User: The target is a restriction endonuclease type IV Mrr domain-containing protein from Bacillota.

Target sequence: MGTGFFEAGNFYPDYIMWIAEGDKQYITFIDPKGIRMLEKNINNPKINFYKTIKDLEARLQPTCAEKQIVLNSFIISGTPAADACVSYNVKKQEFESRNVLFLEDEDCVEKMMSKLL

Starting nanobody, numbered sequentially along the chain: QVQLQESGGGLVQAGGSLRLSCAASGTLDVILLMGWYRQAPGKEREFVAAIYLTGSTDYADSVKGRFTISRDNAKNTVYLQMNSLKPEDTAVYYCAVFDLRPSELSLDEYWGQGTQVTVSS

The two are predicted to dock like this:
Amino acid sequence: MGTGFFEAGNFYPDYIMWIAEGDKQYITFIDPKGIRMLEKNINNPKINFYKTIKDLEARLQPTCAEKQIVLNSFIISGTPAADACVSYNVKKQEFESRNVLFLEDEDCVEKMMSKLL
Amino acid sequence: QVQLQESGGGLVQAGGSLRLSCAASGTLDVILLMGWYRQAPGKEREFVAAIYLTGSTDYADSVKGRFTISRDNAKNTVYLQMNSLKPEDTAVYYCAVFDLRPSELSLDEYWGQGTQVTVSS
Repeated sequence: MGTGFFEAGNFYPDYIMWIAEGDKQYITFIDPKGIRMLEKNINNPKINFYKTIKDLEARLQPTCAEKQIVLNSFIISGTPAADACVSYNVKKQEFESRNVLFLEDEDCVEKMMSKLL
Repeated sequence: QVQLQESGGGLVQAGGSLRLSCAASGTLDVILLMGWYRQAPGKEREFVAAIYLTGSTDYADSVKGRFTISRDNAKNTVYLQMNSLKPEDTAVYYCAVFDLRPSELSLDEYWGQGTQVTVSS
């Protein structure tokens, strides 16, 4: 069982976590830049990426391949949940259902892992 | 803009070997997989082999044990070593690269023009 992290680019790093388990390869993108520049719009394409990345996942499956790539995307917000909820006029659950997690939560990593597996 | 250049195809006797190469030029972001596919006349394109971001490899059953995929990350080049070739391996072999671009929320797929492999009996 292999686990690894990658740091990409010259801008705020996007983290890539991978877990290889049996015939599945979980590749997870973790964006630490948060939600501050997303126009206070819960439907911003970057917030929706948790869902649209699954369309990209579907395009990756080679016809006779034994292995499966599983893609996931998370945004980690340094903005406190209370401030984000007021700013976006939504409840914390609406963020979390879209894989937007809050760094302030002690179980932030546990929440992320439970959504992957 | 990314371009893929295949090389190494040709005519070979059954039982022989060939080594295909595919060099990617241009700017790539997150290369999720590099792979080889083939298409024989009158047939659909079929998967041959892939090497994933993780370094894991995958092969079609028809080529397992005979073909080996590898890559040179410094050169953005993927290779296919083909041993114990059979007439049924005759096809045009295509290189493909699947590049995920998180900043653009997109998956770009690039394909080479193909290289002919012909295995005579």

Advisor: Every structure and binding change here comes from computational prediction, not measurement.

User: Does Y52→N/S56→I, in CDR2, damage the interface with the target?

Advisor: Yes, predicted binding suffers. The binder's Y52 lies against target Q25, K67 and I69, whereas the smaller, polar N52 only grazes Q25. I56 fits more closely against Q25 than serine does. Uncovering the greasy I69 may be the cost, though the two mutations are not separated. The starting design remains the incumbent.

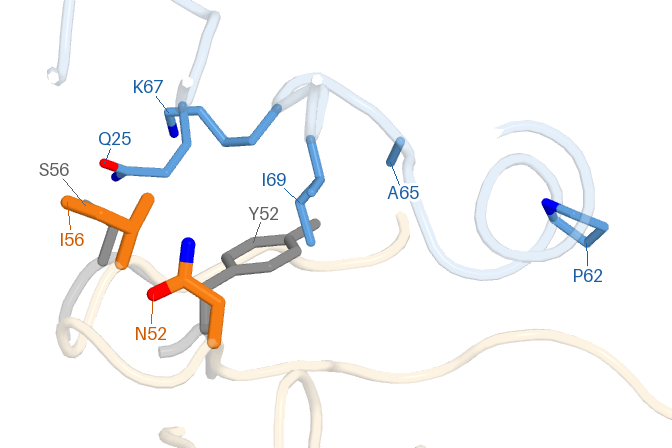
Y52→N/S56→I near target Q25, K67 and I69, with old side chains gray, new ones orange and target residues blue. Only one of the repeated predictions is pictured each time, with dashes for its possible hydrogen bonds; the description keeps to bonds found in a majority of the models.

User: How does Y52→I/T54→F, also in CDR2, alter recognition of the target?

Advisor: Predicted recognition improves, and this becomes the incumbent. I52 keeps tyrosine's contacts with target K67 and I69. F54 gives up threonine's hydrogen bond to target Q25 but spreads across F6, I16 and W18 on the target's strands. Both put nonpolar side chains against largely nonpolar surface, and either could account for the gain.

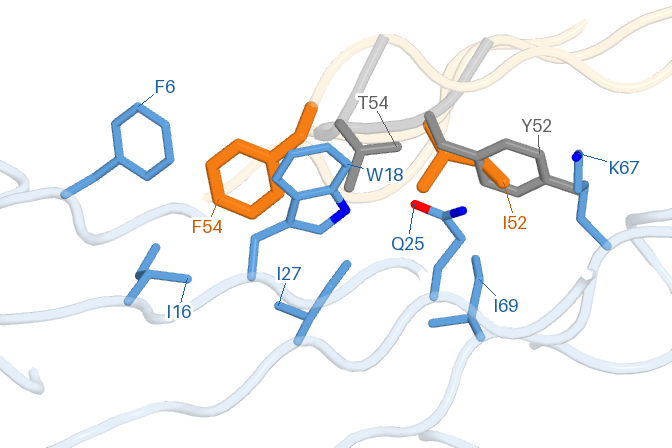
Y52→I/T54→F with target F6, I16, W18, Q25, K67 and I69.

User: Would L32→I, in CDR1, be expected to raise or lower binding relative to the incumbent?

Advisor: It is predicted to raise it, so I32 is carried forward. Leucine touches target I27 and L71, while isoleucine touches I27 and I69. The two are equally large and greasy, which suggests that branching nearer the backbone fits this patch better.

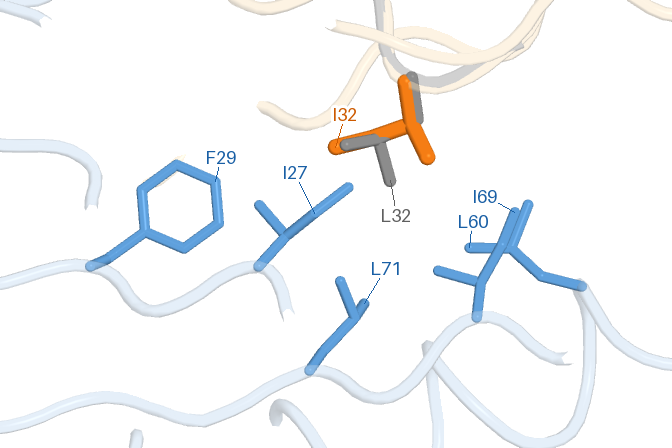
L32→I with target I27, I69 and L71.

User: Does the CDR2 variant F54→T/D58→K outperform the incumbent?

Advisor: No, it is predicted to underperform by a wide margin. T54 regains the hydrogen bond to target Q25 but leaves F6 and I16. The binder's D58 hydrogen-bonds to the backbone of the target loop at A65, E66 and K67, and K58 merely rests against C64 and A65. Lysine might seem a better neighbor for the acidic E66, but its side chain cannot accept hydrogen bonds, which may matter more.

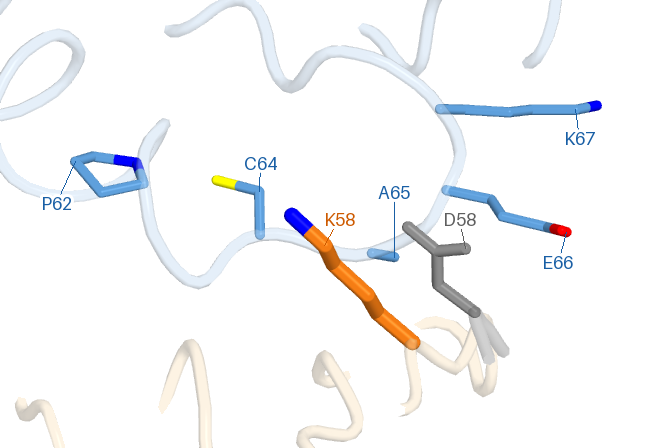
D58→K beside target C64, A65, E66 and K67.

User: Does D58→N on its own harm the interface?

Advisor: Yes, predicted binding suffers badly. Asparagine is close to aspartate in shape, yet it loses the backbone hydrogen bonds and touches only target K67. The binder's framework Y37 also loses its hydrogen bond to the backbone of target T63. The charged carboxylate appears to anchor this loop, despite the like charge of E66 nearby.

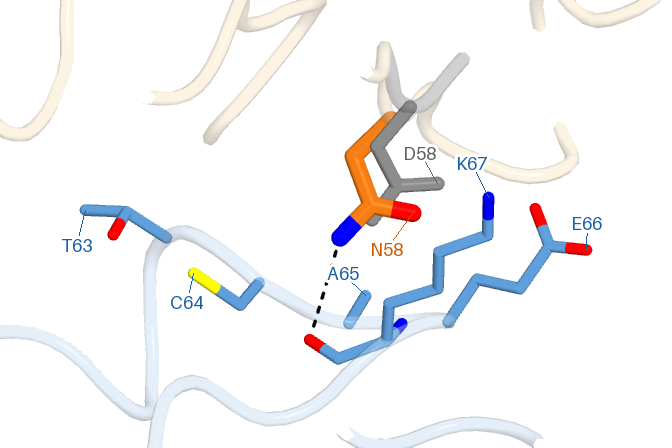
D58→N beside target T63, A65, E66 and K67.

User: What does S56→A/L107→E, spanning CDR2 and CDR3, do to recognition?

Advisor: Recognition is predicted to worsen. A56 still touches target Q25 but lacks serine's hydrogen bond to it. The binder's L107 nestles against L56, R59 and L60 on a target helix, and its backbone hydrogen-bonds to R59. E107 keeps L56 and forms a salt bridge with R59, but loses L60 and the backbone bond. The new charge pair apparently does not repay the combined losses.

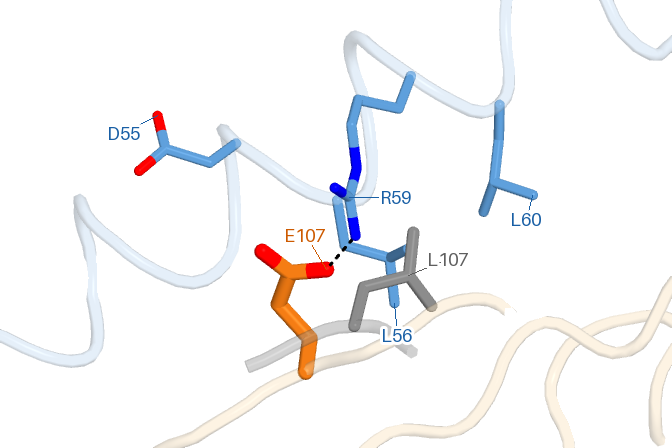
L107→E with target L56, R59 and L60.

User: Should L107→Q alone push predicted binding up or down?

Advisor: Down, most likely. Glutamine stays on target L56 and finds a hydrogen bond to the backbone of target T52, but lets go of R59 and L60. Even an uncharged polar side chain seems a poor substitute for leucine on this helix.

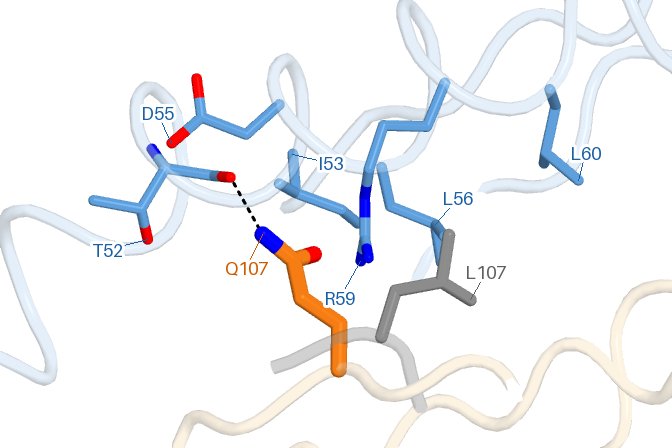
L107→Q with target T52, L56, R59 and L60.

User: Is it correct that L107→F beats the incumbent?

Advisor: No, it falls short in the prediction. F107 sits against target D55 and L56, again without R59, L60 or the backbone hydrogen bond. Being hydrophobic is apparently not enough, and leucine's size and shape probably count too.

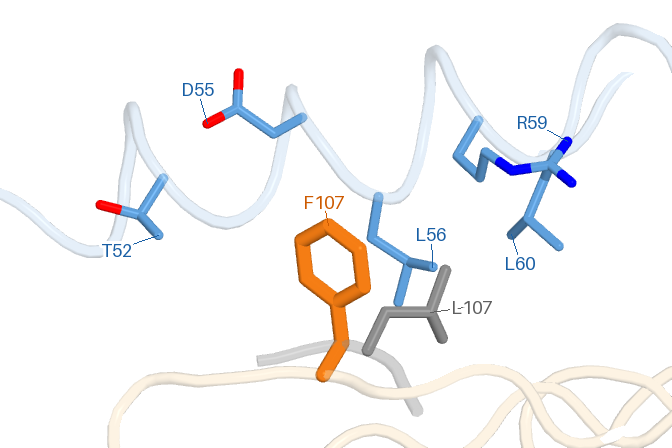
L107→F with target D55, L56, R59 and L60.

User: Would I32→Y/S56→Y, in CDR1 and CDR2, damage the interface?

Advisor: Yes, modelled binding drops sharply. Y32 leaves target I27 and I69 and finds no stable partner. Y56 reaches target W18 but loses the hydrogen bond to Q25, and the binder's I52 comes away from target K67 and I69. The added bulk may unseat both loops, though either tyrosine could be responsible.

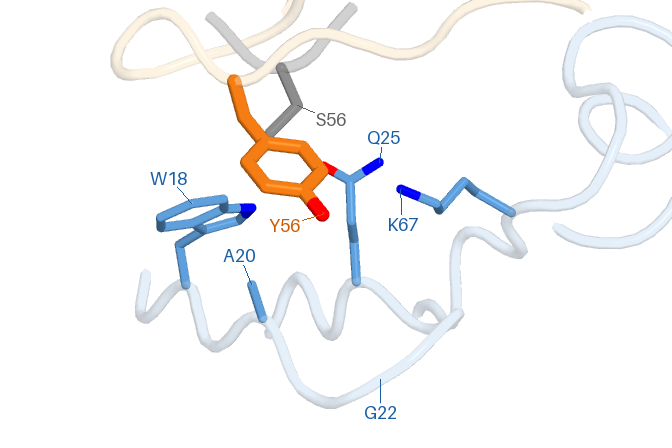
S56→Y with target W18 and Q25.

User: How does I32→D/L33→F, in CDR1, change recognition?

Advisor: It is expected to worsen. D32 makes no lasting contact, as suits a charge facing nonpolar surface. F33 moves from leucine's partner, target T63, onto I27, L60 and I69, partly filling in for I32. Meanwhile the binder's V30 loses target F29, and its Y37 loses the bond to T63. What F33 would do alone is unknown.

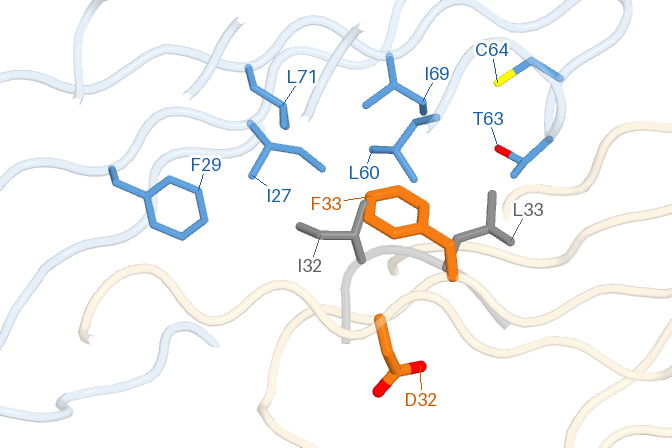
I32→D/L33→F with target I27, L60, T63 and I69.

User: Would P102→F/L105→D, in CDR3, be predicted to raise or lower binding?

Advisor: Neither, as predicted binding stays about level and the incumbent stands. P102 touches target F29, and F102 extends this to F11, P13 and F49. D105 keeps target F49 but drops leucine's contact with P45. A gain may be cancelling a loss, or both positions may simply be tolerant.

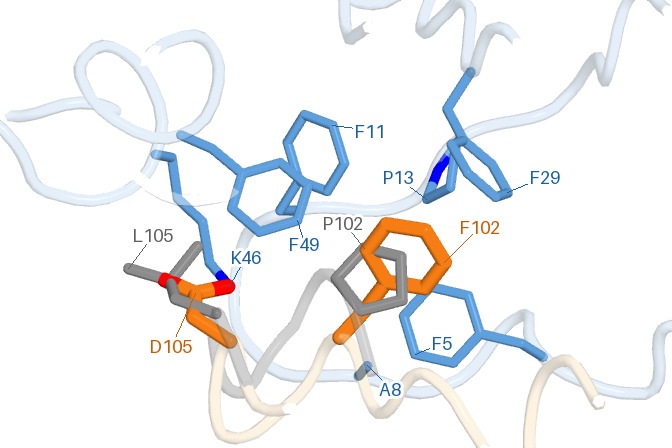
P102→F/L105→D with target F11, P13, F29 and F49.

User: Does S103→R, in the same loop, outperform the incumbent?

Advisor: No, the two are predicted to be on par, so serine stays. S103 only brushes target F11, while R103 leans on target Y12 without forming a salt bridge. This position probably lies at the rim, where an added contact counts for little.

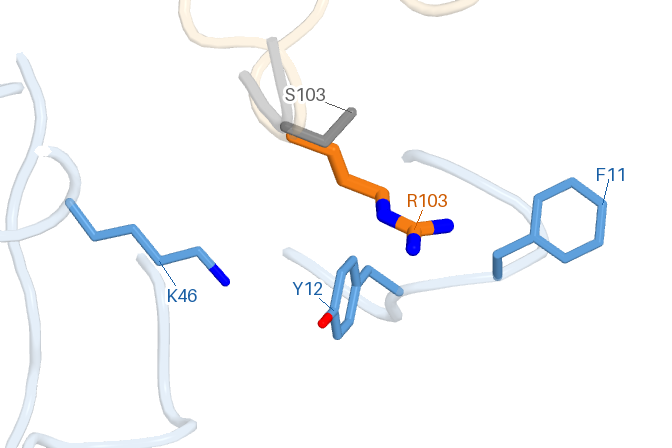
S103→R with target F11 and Y12.

User: Does F54→T/D108→Y, in CDR2 and CDR3, hurt the interface?

Advisor: No, it is predicted to benefit binding, and this is the new incumbent. T54 trades target F6 and I16 for a hydrogen bond to Q25, keeping W18. Nearby, the binder's L53 picks up target F6, I52 gains C64, and I32 gains F29. Neither D108 nor Y108 holds a steady contact, so contacts do not explain any part that mutation plays, and the credit cannot be divided. The result does suggest that D58→K drives the loss in the earlier round with F54→T.

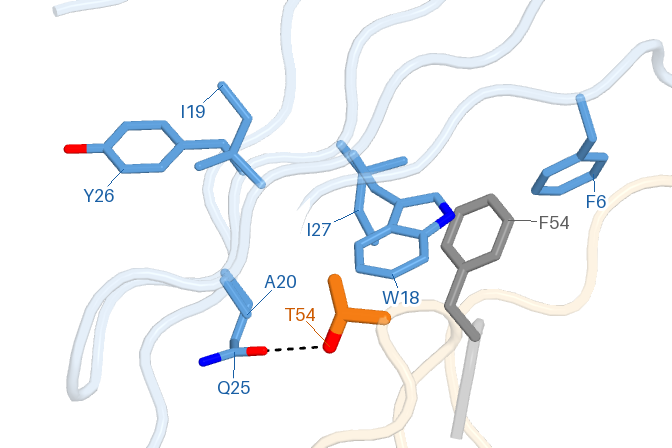
F54→T with target F6, W18 and Q25.

User: How does I32→V affect recognition?

Advisor: Predicted recognition is essentially unchanged, and I32 is kept. Valine holds target I69 but no longer reaches I27 or F29, and the contacts do not show why that costs so little. Valine shares isoleucine's branching near the backbone, which may matter more than reach.

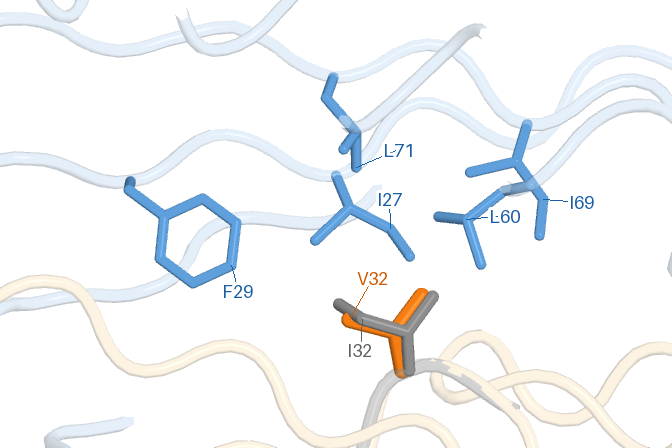
I32→V with target I27, F29 and I69.

User: Would L53→I/D58→N, in CDR2, be expected to raise or lower binding?

Advisor: It is expected to lower it. I53 keeps target F6 but loses I27. N58 hydrogen-bonds to the backbone of target C64 and touches K67, in place of aspartate's bonds along A65, E66 and K67. This echoes the round with D58→N alone, though I53 may contribute.

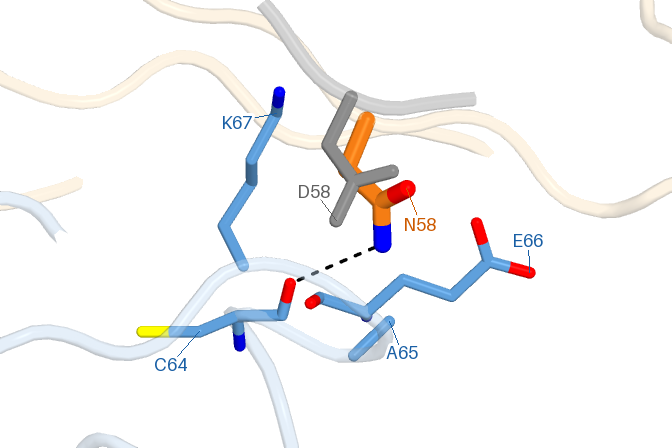
D58→N beside target C64, A65, E66 and K67.

User: Is I52→Y/L53→I predicted to outperform the incumbent?

Advisor: No, it is predicted to be far weaker. The restored Y52 touches target K67 and I69 but lacks isoleucine's contacts with Q25 and C64. I53 keeps target I27 and loses F6. In CDR1, the binder's I32 and L33 also come off target I69 and T63. The compact I52 and the L53 beside it seem to seat both loops better, although their roles are not separated.

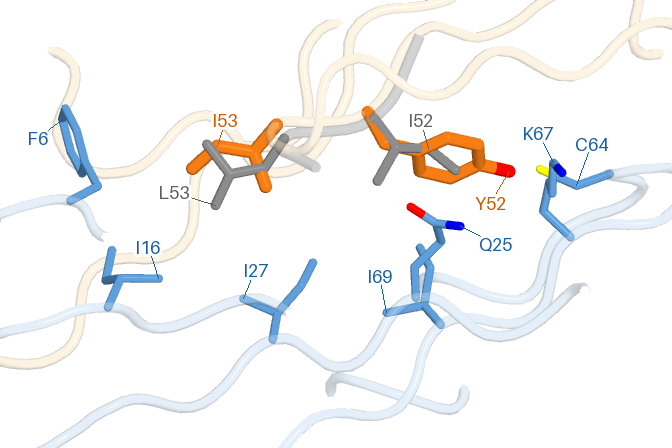
I52→Y/L53→I with target F6, Q25, I27, C64, K67 and I69.

User: Does F98→L/L107→P, in CDR3, damage the interface?

Advisor: Yes, computed binding suffers severely, although the predicted pose is too uncertain to assign new contacts. In the incumbent, F98 covers target L60 and T63, and L107 grips the same helix. Leucine at 98 offers less surface, while proline at 107 constrains the loop and has no backbone NH to donate. Either could undermine that grip.

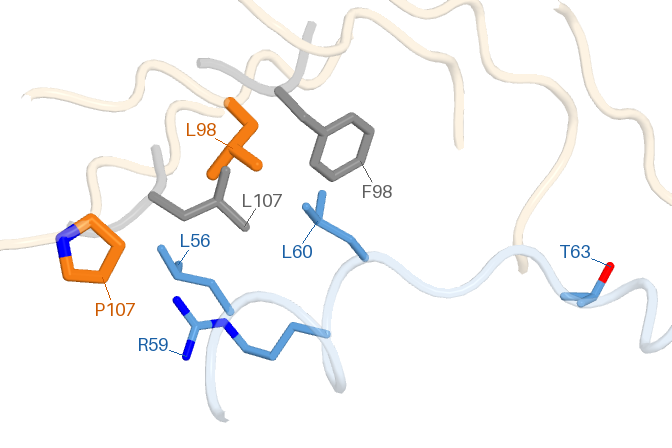
F98→L/L107→P with target L56, R59, L60 and T63.

User: Which design comes out best overall?

Advisor: The one carrying L32→I/Y52→I/D108→Y, with position 54 back at its original threonine. It is predicted to bind far better than the starting nanobody, with a confidently modelled interface.

Its sequence is: QVQLQESGGGLVQAGGSLRLSCAASGTLDVIILMGWYRQAPGKEREFVAAIILTGSTDYADSVKGRFTISRDNAKNTVYLQMNSLKPEDTAVYYCAVFDLRPSELSLYEYWGQGTQVTVSS

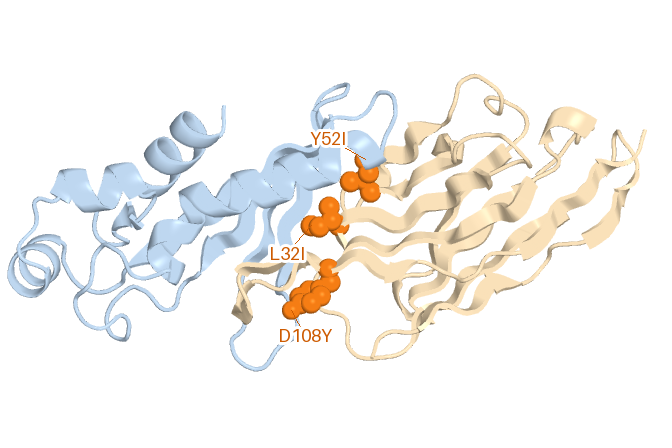
The whole final complex, with the target pale blue, the binder pale orange and side chains that differ from the start as orange spheres.

User: What does this target want from a binder?

Advisor: The predictions favor aspartate at binder position 58, bonding to the backbone of target A65, E66 and K67, and leucine at 107, fitted against target L56, R59 and L60. They favor compact aliphatic residues facing the target's strands: isoleucine or valine at 32, and isoleucine at 52 beside L53. Small hydroxyl side chains at 54 and 56 hydrogen-bond to target Q25, though phenylalanine is also workable at 54.

The best design also keeps F98 on the target helix and salt bridges from binder K64 to target E66 and from binder E109 to target R59, none tested in isolation. Y108 is retained without a clear role, and positions 102, 103 and 105 look more forgiving.

The predictions argue against asparagine or lysine at 58 and against polar, aromatic or proline replacements at 107. Less certainly, since these come only in paired mutations, they disfavor bulk or charge at 32, the loss of serine at 56 and isoleucine at 53.